Fitting a nanobody to a Streptomyces NIPSNAP family protein

The surface this nanobody covers joins helices, a loop and a strand, and mixes charged side chains with aromatic ones. It belongs to a NIPSNAP family protein from an unclassified Streptomyces. All structures and outcomes here are model predictions, and experiments might show otherwise.

Target sequence: MITCVVRYVIDPEKTEAFERFGRRWMALVDAHGGSHHGYYLPAEGASDEALALFSFPSLAEYERYRELFGRDPEFIEADRIRDDSGCVLRHERTFMRPLERHA

Starting nanobody: QVQLVESGGGLVQAGGSLRLSCAASGRTYSIDYAGWFRQAPGKEREFVAVVGWGGGRTDYAHSVKGRFTISRDNAKNTVYLQMNSLKPEDTAVYYCAVSDFGQNRNRFDYWGQGTQVTVSS

The two are predicted to dock like this:
């Protein structure tokens, strides 16, 4: 099990577009072998930071999922929300191992 | 680590076409942006084209827009530059570059060794 942590810097004036983008991506991850743990939006503190977490069984499964980028119509449509609005100014991805509660 | 290997360069007549390829290997899941740059002798390296891994967010240098097309095949981890209507001023070493783990489209972390394109008049 591997978890991708995505840190976003968003345009605070375009949060509605970012929310539409996030909802589409949660569904796409869940439909394509992953498990999405949610998007987390500004509430208190910085107004331009957001977080998303999702997991795949392995990096190999994640690599297969990435093959759909730019090929599958639903992925293309989700990317257009981000690209046409400019809601994401930049992002950073980190892969982490989830800590299990019990060994 | 990401390794990049360019191919497809060569000698071509003005008005001709070439297709450059850039094969990525290693930690390819880290790639978010891919681009092409070029450097003529005695000049600074200049931006040519960029594409996001999803196929969107393309951009081109003004001097190549309408003539060059960047694309990619994620199943092959390969980025392409289709160069049409080539001019002698397009003569340069062309470099492939990719970003690592997001970043913005102006930062590239891994670079290929380059492929020579020579356009004769």
């Amino acid at each position: 099990m591997i978890t991708c942590v995505v840190r976003y810097v968003i345009d605070p004036e375009k949060t509605e577009a970012f929310e539409r983008f996030g909802r589409r991506w949660m569904a796409l991850v869940d439909a394509h072998g992953g498990s999405h743990h949610g998007y987390y939006l500004p509430a208190e503190g910085a107004s331009d930071e957001a977080l998303a977490l999702f997991s795949f069984p392995s990096l190999a499964e994640y690599e297969r999922y990435r093959e759909l980028f730019g090929r599958d119509p639903e992925f293309i449509e989700a990317d257009r929300i981000r690209d046409d609005s400019g809601c994401v100014l930049r992002h950073e991805r980190t892969f982490m191992r989830p800590l299990e509660r019990h060994a | 680590q990401v390794q990049l290997v360019e191919s497809g360069g060569g000698l071509v007549q003005a008005g001709g076409s070439l297709r450059l390829s850039c094969a990525a290997s290693g930690r390819t899941y880290s790639i978010d942006y891919a681009g092409w740059f070029r450097q003529a002798p005695g000049k600074e390296r200049e931006f040519v084209a960029v594409v996001g891994w999803g196929g969107g967010r393309t951009d081109y240098a003004h001097s190549v827009k309408g003539r060059f097309t960047i694309s990619r095949d994620n199943a092959k981890n390969t980025v392409y530059l289709q160069m049409n209507s080539l001019k002698p001023e397009d003569t340069a070493v062309y470099y492939c570059a990719v970003s690592d783990f997001g970043q913005n489209r102006n930062r590239f972390d891994y670079w290929g060794q380059g492929t020579q394109v020579t356009v004769s008049s």

Numbering runs sequentially along each chain, without an antibody scheme. Residues belong to the binder unless marked as the target's. Each candidate makes its swaps in the template, the best design so far, and is compared with it.

Problem: D32 in CDR1 bonds to target H91 and R93, while W53 in CDR2 rests against target R66 and N104 in CDR3 grazes target R90. What does D32→H/W53→M/N104→D do?

Solution: It scores far below the template, with no reliable placement. Losing the salt bridge from D32 to target R93 is one plausible cause.

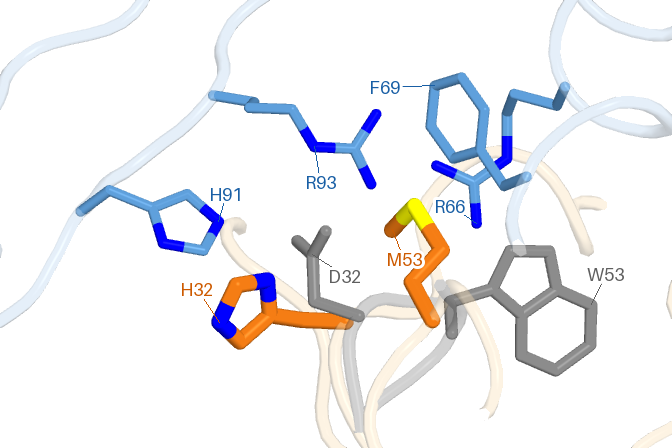
D32→H/W53→M overlaid on the template's pose, with old side chains gray, new ones orange and target R66, H91 and R93 blue. Throughout, dashed lines are the polar contacts of just the one model drawn; the text counts only contacts that most of the models share.

Problem: The S30 backbone bonds to target R93, G56 skims target D83, and F101 lies against target R93 and F95. How does S30→G/G56→N/F101→Q fare?

Solution: A large drop in affinity is expected, and the pose is uncertain. Glutamine may replace the aromatic ring poorly.

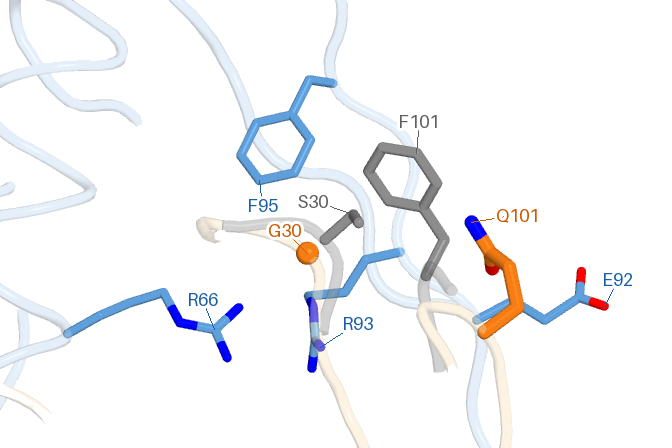
F101→Q/S30→G beside target R66, R93 and F95.

Problem: T28 brushes target R66, G54 shares a backbone hydrogen bond with target G70, and R57 pairs with target D83. What follows from T28→V/G54→N/R57→F?

Solution: The candidate scores far lower and finds no dependable pose. Phenylalanine cannot form the salt bridge, though any of the swaps could be responsible.

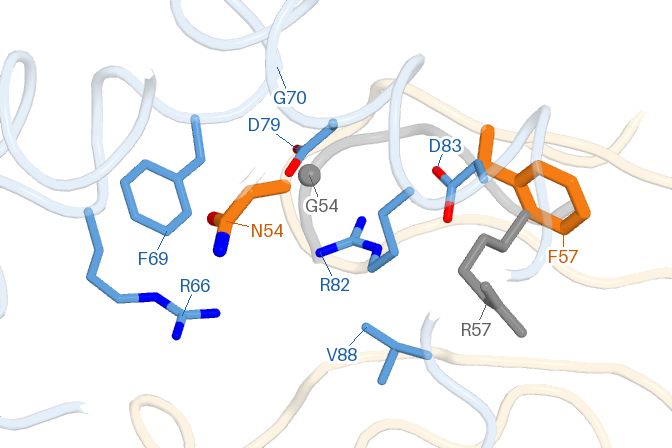
G54→N/R57→F near target G70, D79 and D83.

Problem: G102 in CDR3 only brushes target H91, E92 and R93. What does G102→H do?

Solution: It is expected to enhance affinity greatly and becomes the template. Histidine settles against target E92, probably adding contact that glycine cannot. Elsewhere, the T28 backbone bonds to target R66 and framework A75 meets target R71.

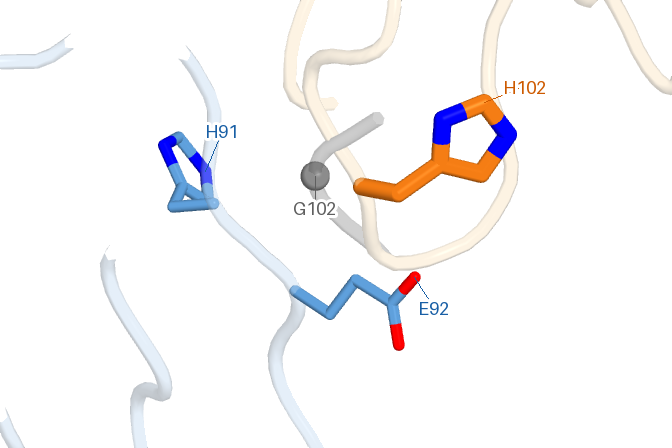
G102→H with target H91 and E92.

Problem: G52 and G55 in CDR2 make no consistent contact, while Q103 touches target H91 and pairs with its backbone. How does G52→S/G55→S/Q103→G compare?

Solution: It scores above the template and replaces it. Both serines hydrogen-bond to target D83, S55 also lies against target D79 and R80, and G103 keeps the backbone pairing. R57 gains a salt bridge to target D84, while Y29 trades target L59 and F95 for R66. Small hydroxyl donors seem suited to this acidic helix, though no swap is isolated.

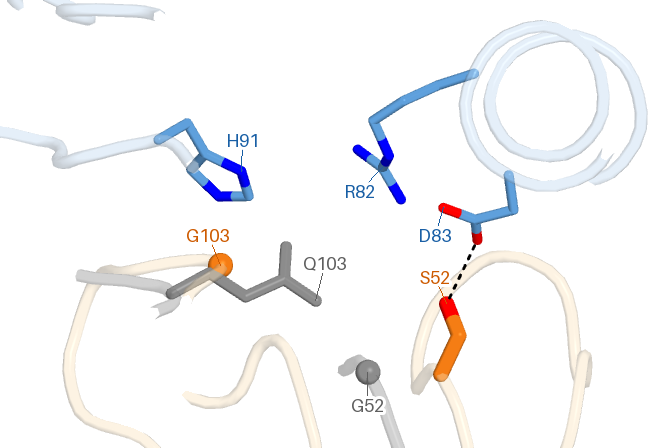
Q103→G/G52→S with target R82, D83 and H91.

Problem: S30 now lacks a stable contact, D32 bridges target R66 and R93, and F101 rests on target R93 and F95. What about S30→F/D32→N/F101→W?

Solution: This is expected to reduce affinity sharply, and the placement is unreliable. Asparagine lacks the charge that suits those arginines, and the larger rings may add crowding.

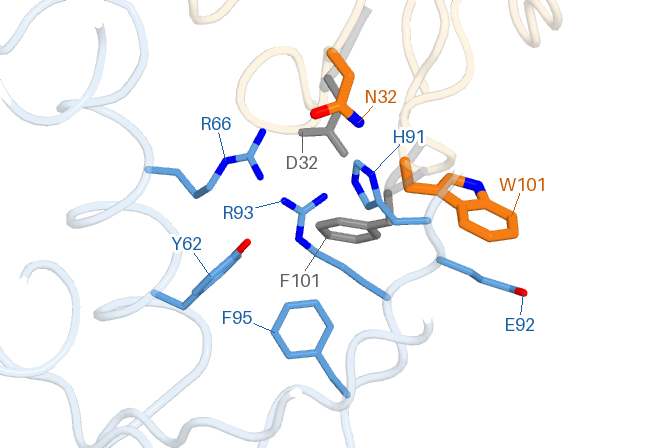
F101→W/D32→N among target R66, H91, R93 and F95.

Problem: F101 pairs with the target R93 backbone and leans on target R93 and F95. What does the added hydroxyl of F101→Y do?

Solution: The candidate scores far below the template. Tyrosine keeps the backbone bond and target F95, but no longer rests against target R93. The R107 salt bridge to target E92 also goes, as does the S55 bond to target R80. The hydroxyl may fit poorly here.

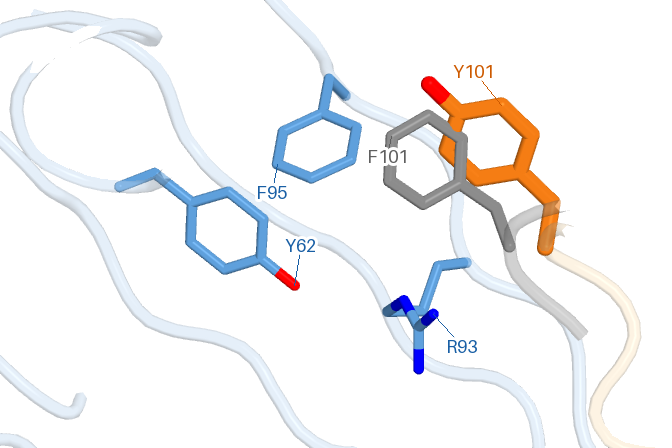
F101→Y with target Y62, R93 and F95.

Problem: D32 pairs with target R66 and R93, and S52 and S55 bond to target D83. How does D32→N/S52→N/S55→N fare?

Solution: It scores far lower, with no credible pose. Amides can still hydrogen-bond, so the lost charge or added bulk is a likelier cause.

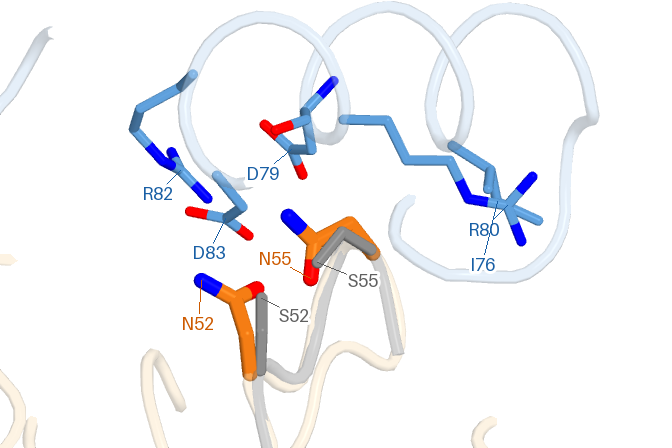
S55→N/S52→N overlaid on the template's pose, near target D79, R80 and D83.

Problem: G54 skims target G70, I76 and D79, S99 has no regular contact, and H102 rests on target E92. What comes of G54→N/S99→N/H102→G?

Solution: Affinity is expected to improve, and this becomes the template. N54 nestles against target F69 and D79, hydrogen-bonding to D79 and to the backbone of target G70 and F75. N99 makes no lasting contact, and G102 only grazes the strand. N54 probably drives the gain, although histidine helped earlier and G54→N appeared in a much poorer candidate, where the accompanying swaps or the different template may have mattered.

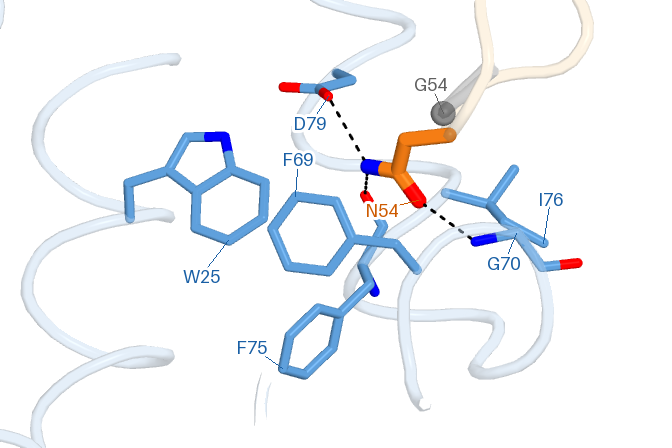
G54→N among target F69, G70, F75 and D79.

Problem: Y29 lies across target L59, Y62, E63 and R66, N54 bonds around target D79, and G103 pairs with target H91. What does Y29→R/N54→S/G103→S do?

Solution: It falls far below the template, and its pose is doubtful. Arginine may be unwelcome beside target R66, and serine is probably too short to copy the N54 bonds.

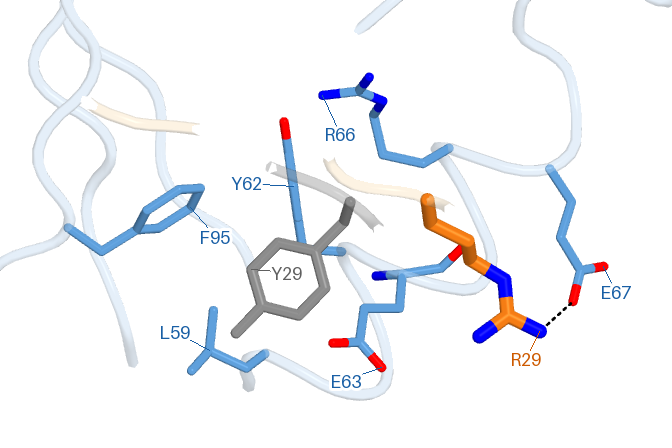
Y29→R near target L59, Y62, E63 and R66.

Problem: D32 engages target R66, H91 and R93, S52 bonds to target D83, and F101 pairs with the target R93 backbone. How does D32→Y/S52→T/F101→P compare?

Solution: Much weaker binding is expected, with no settled pose. Tyrosine removes the charge and proline has no backbone NH to donate, so either could be costly.

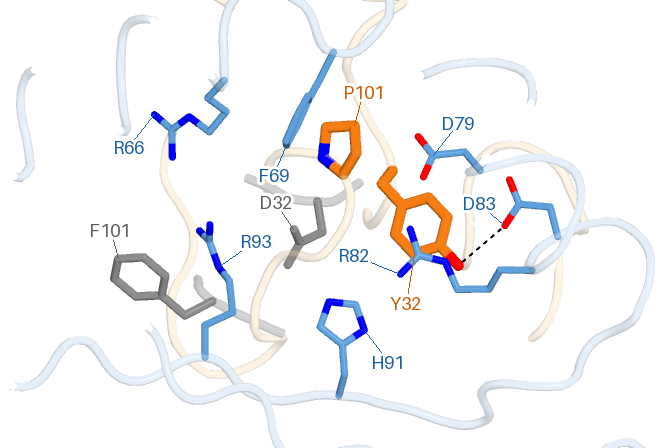
D32→Y/F101→P with target R66, H91 and R93.

Problem: S52 bonds to target D83, G102 brushes target H91 and E92, and G103 pairs with the target H91 backbone. What about S52→G/G102→N/G103→I?

Solution: The candidate scores far below the template and cannot be placed reliably. The hydroxyl at 52 is gone, and branched isoleucine may disturb the strand pairing.

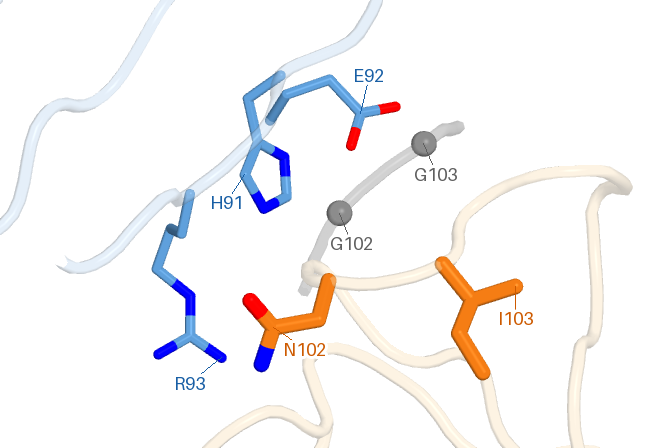
G102→N/G103→I overlaid on the template's pose, along target H91, E92 and R93.

Problem: F101 sits against the charged target R93 and the aromatic target F95. What does F101→E do?

Solution: This swap alone is expected to reduce affinity greatly, leaving no trustworthy pose. Glutamate could in principle pair with arginine, but the site appears to need a nonpolar ring.

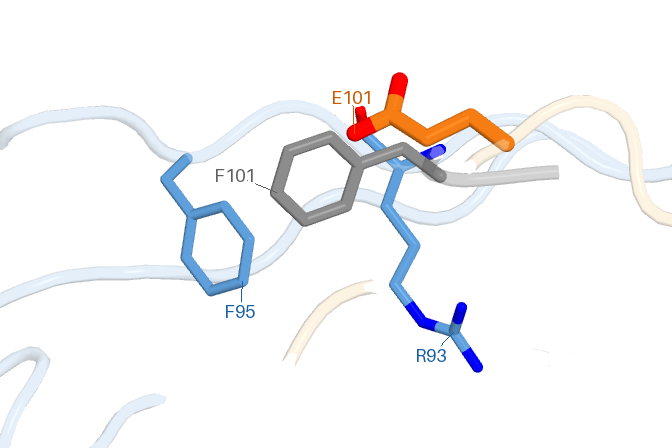
F101→E beside target R93 and F95.

Problem: Y29 covers target L59, Y62, E63 and R66, the I31 backbone bonds to target R66, and N104 touches target R90. How does Y29→D/I31→L/N104→W fare?

Solution: It scores far lower. D29 retains only a backbone bond to target R66, L31 disengages, and W104 merely skims target G86 and V88. Y33 gains contact with target D83, but S30 and F101 lose their bonds to target R93. Losing the tyrosine's broad contact may loosen this whole side.

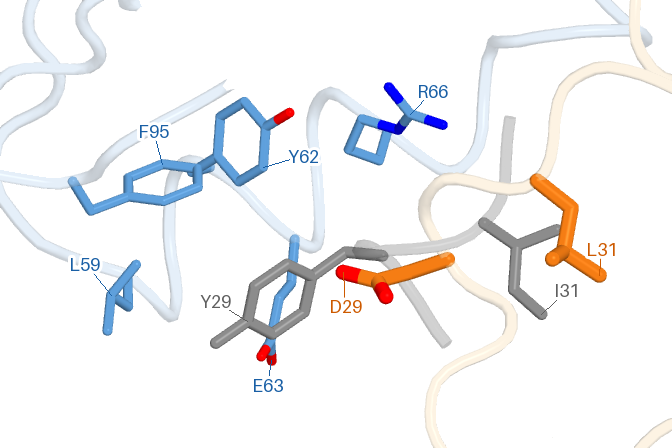
Y29→D/I31→L near target L59, Y62, E63 and R66.

Problem: S52 bonds to target D83, N54 to target G70, F75 and D79, and R107 pairs with target E92. What follows from S52→Y/N54→T/R107→S?

Solution: A steep loss of affinity is expected, and the pose is unresolved. Crowding at 52, shorter reach at 54 and the lost charge at 107 are all possible causes.

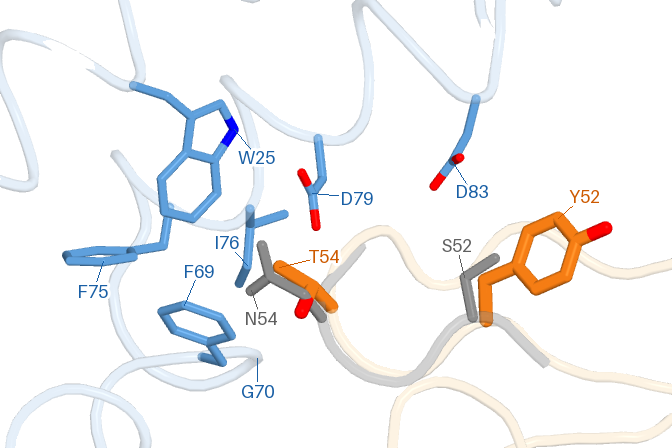
N54→T/S52→Y near target G70, F75, D79 and D83.

Problem: D32 forms salt bridges with target R66 and R93 and a hydrogen bond with target H91. What does D32→V do?

Solution: It scores far below the template, with no convincing placement. Valine can make none of those side-chain bonds. Together with the histidine, asparagine and tyrosine candidates, this suggests that the negative charge matters.

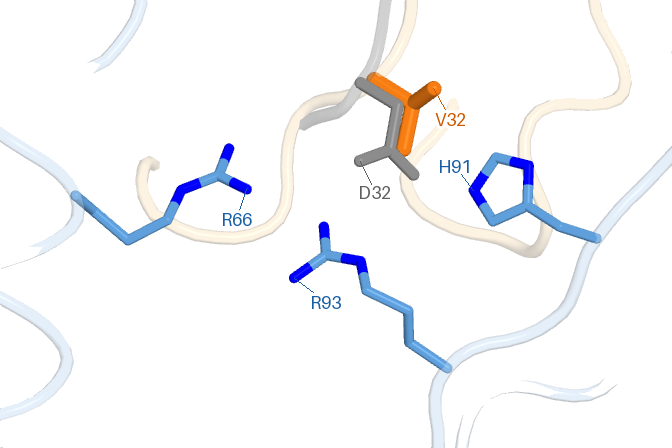
D32→V overlaid on the template's pose, with target R66, H91 and R93.

Problem: F101 still rests against target R93 and F95, now in a template carrying N54, N99 and G102. How does F101→Y compare here?

Solution: It scores below the template, by less than before. Tyrosine keeps the same contacts as phenylalanine, so the contacts do not explain the loss.

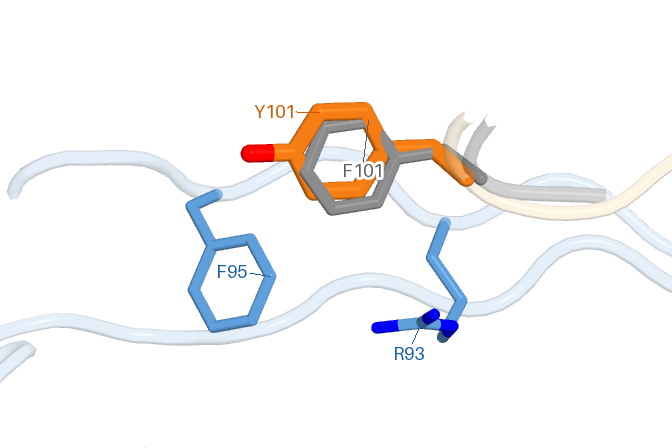
F101→Y beside target R93 and F95.

Problem: S30 bonds to target R93 through its backbone. What does S30→E do?

Solution: It is expected to reduce affinity. E30 only grazes target R66 and R93, forming no salt bridge, and the Y29 and F101 backbone bonds to target R93 disappear. Y33 gains bonds to target R82 and D83, which hints that the binder shifts.

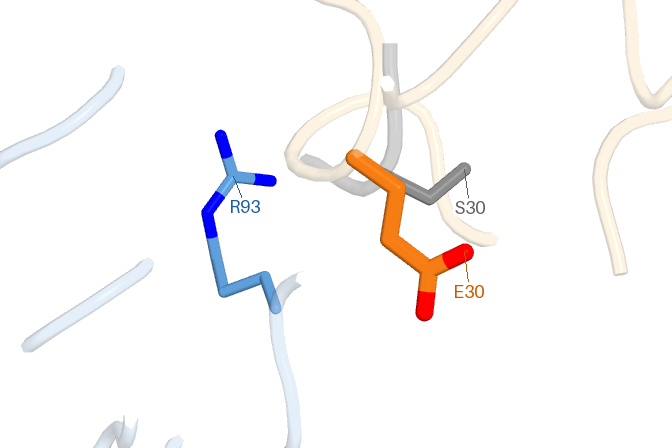
S30→E next to target R93.

Problem: N54 bonds around target D79, S55 bonds to target D83, and G103 pairs with target H91. How does N54→G/S55→G/G103→Y fare?

Solution: The candidate scores far lower and has no dependable pose. The glycines give up side-chain hydrogen bonds, but earlier templates docked with both, so tyrosine at 103 may be the larger obstacle.

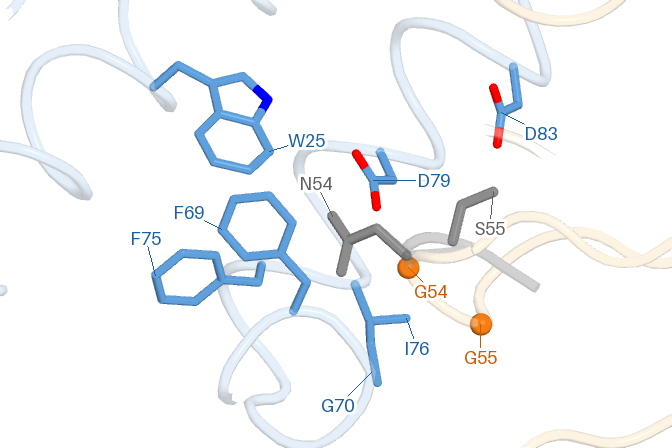
N54→G/S55→G near target G70, F75, D79 and D83.

The best design is the template produced by G54→N/S99→N/H102→G. It differs from the start by G52→S/G54→N/G55→S/S99→N/Q103→G, scores far above it, and has a confidently predicted interface.

Final nanobody: QVQLVESGGGLVQAGGSLRLSCAASGRTYSIDYAGWFRQAPGKEREFVAVVSWNSGRTDYAHSVKGRFTISRDNAKNTVYLQMNSLKPEDTAVYYCAVNDFGGNRNRFDYWGQGTQVTVSS

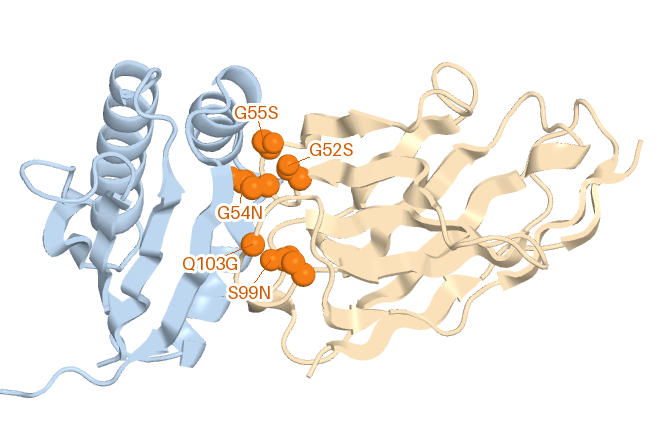
The whole final complex, with the target pale blue, the binder pale orange and side chains that differ from the start as orange spheres.

The predictions favor aspartate at binder position 32, between target R66, H91 and R93, and phenylalanine at 101, against target R93 and F95. Single swaps support both most directly. They also favor keeping S30 and the backbone pairing of 101 and 103 with the target strand.

With less certainty, since these swaps came in groups, they favor tyrosine at 29 over the target's Y62 helix, asparagine at 54 by target F69 and D79, and serines at 52 and 55 facing target D83. Arginines at 57 and 107 complement target D84 and E92. Position 102 can hold histidine or glycine.

The changes to avoid, by these predictions, are removing the charge at 32, replacing the ring at 101 even with tyrosine, placing glutamate at 30, and probably putting large rings or branched side chains at 52 or 103.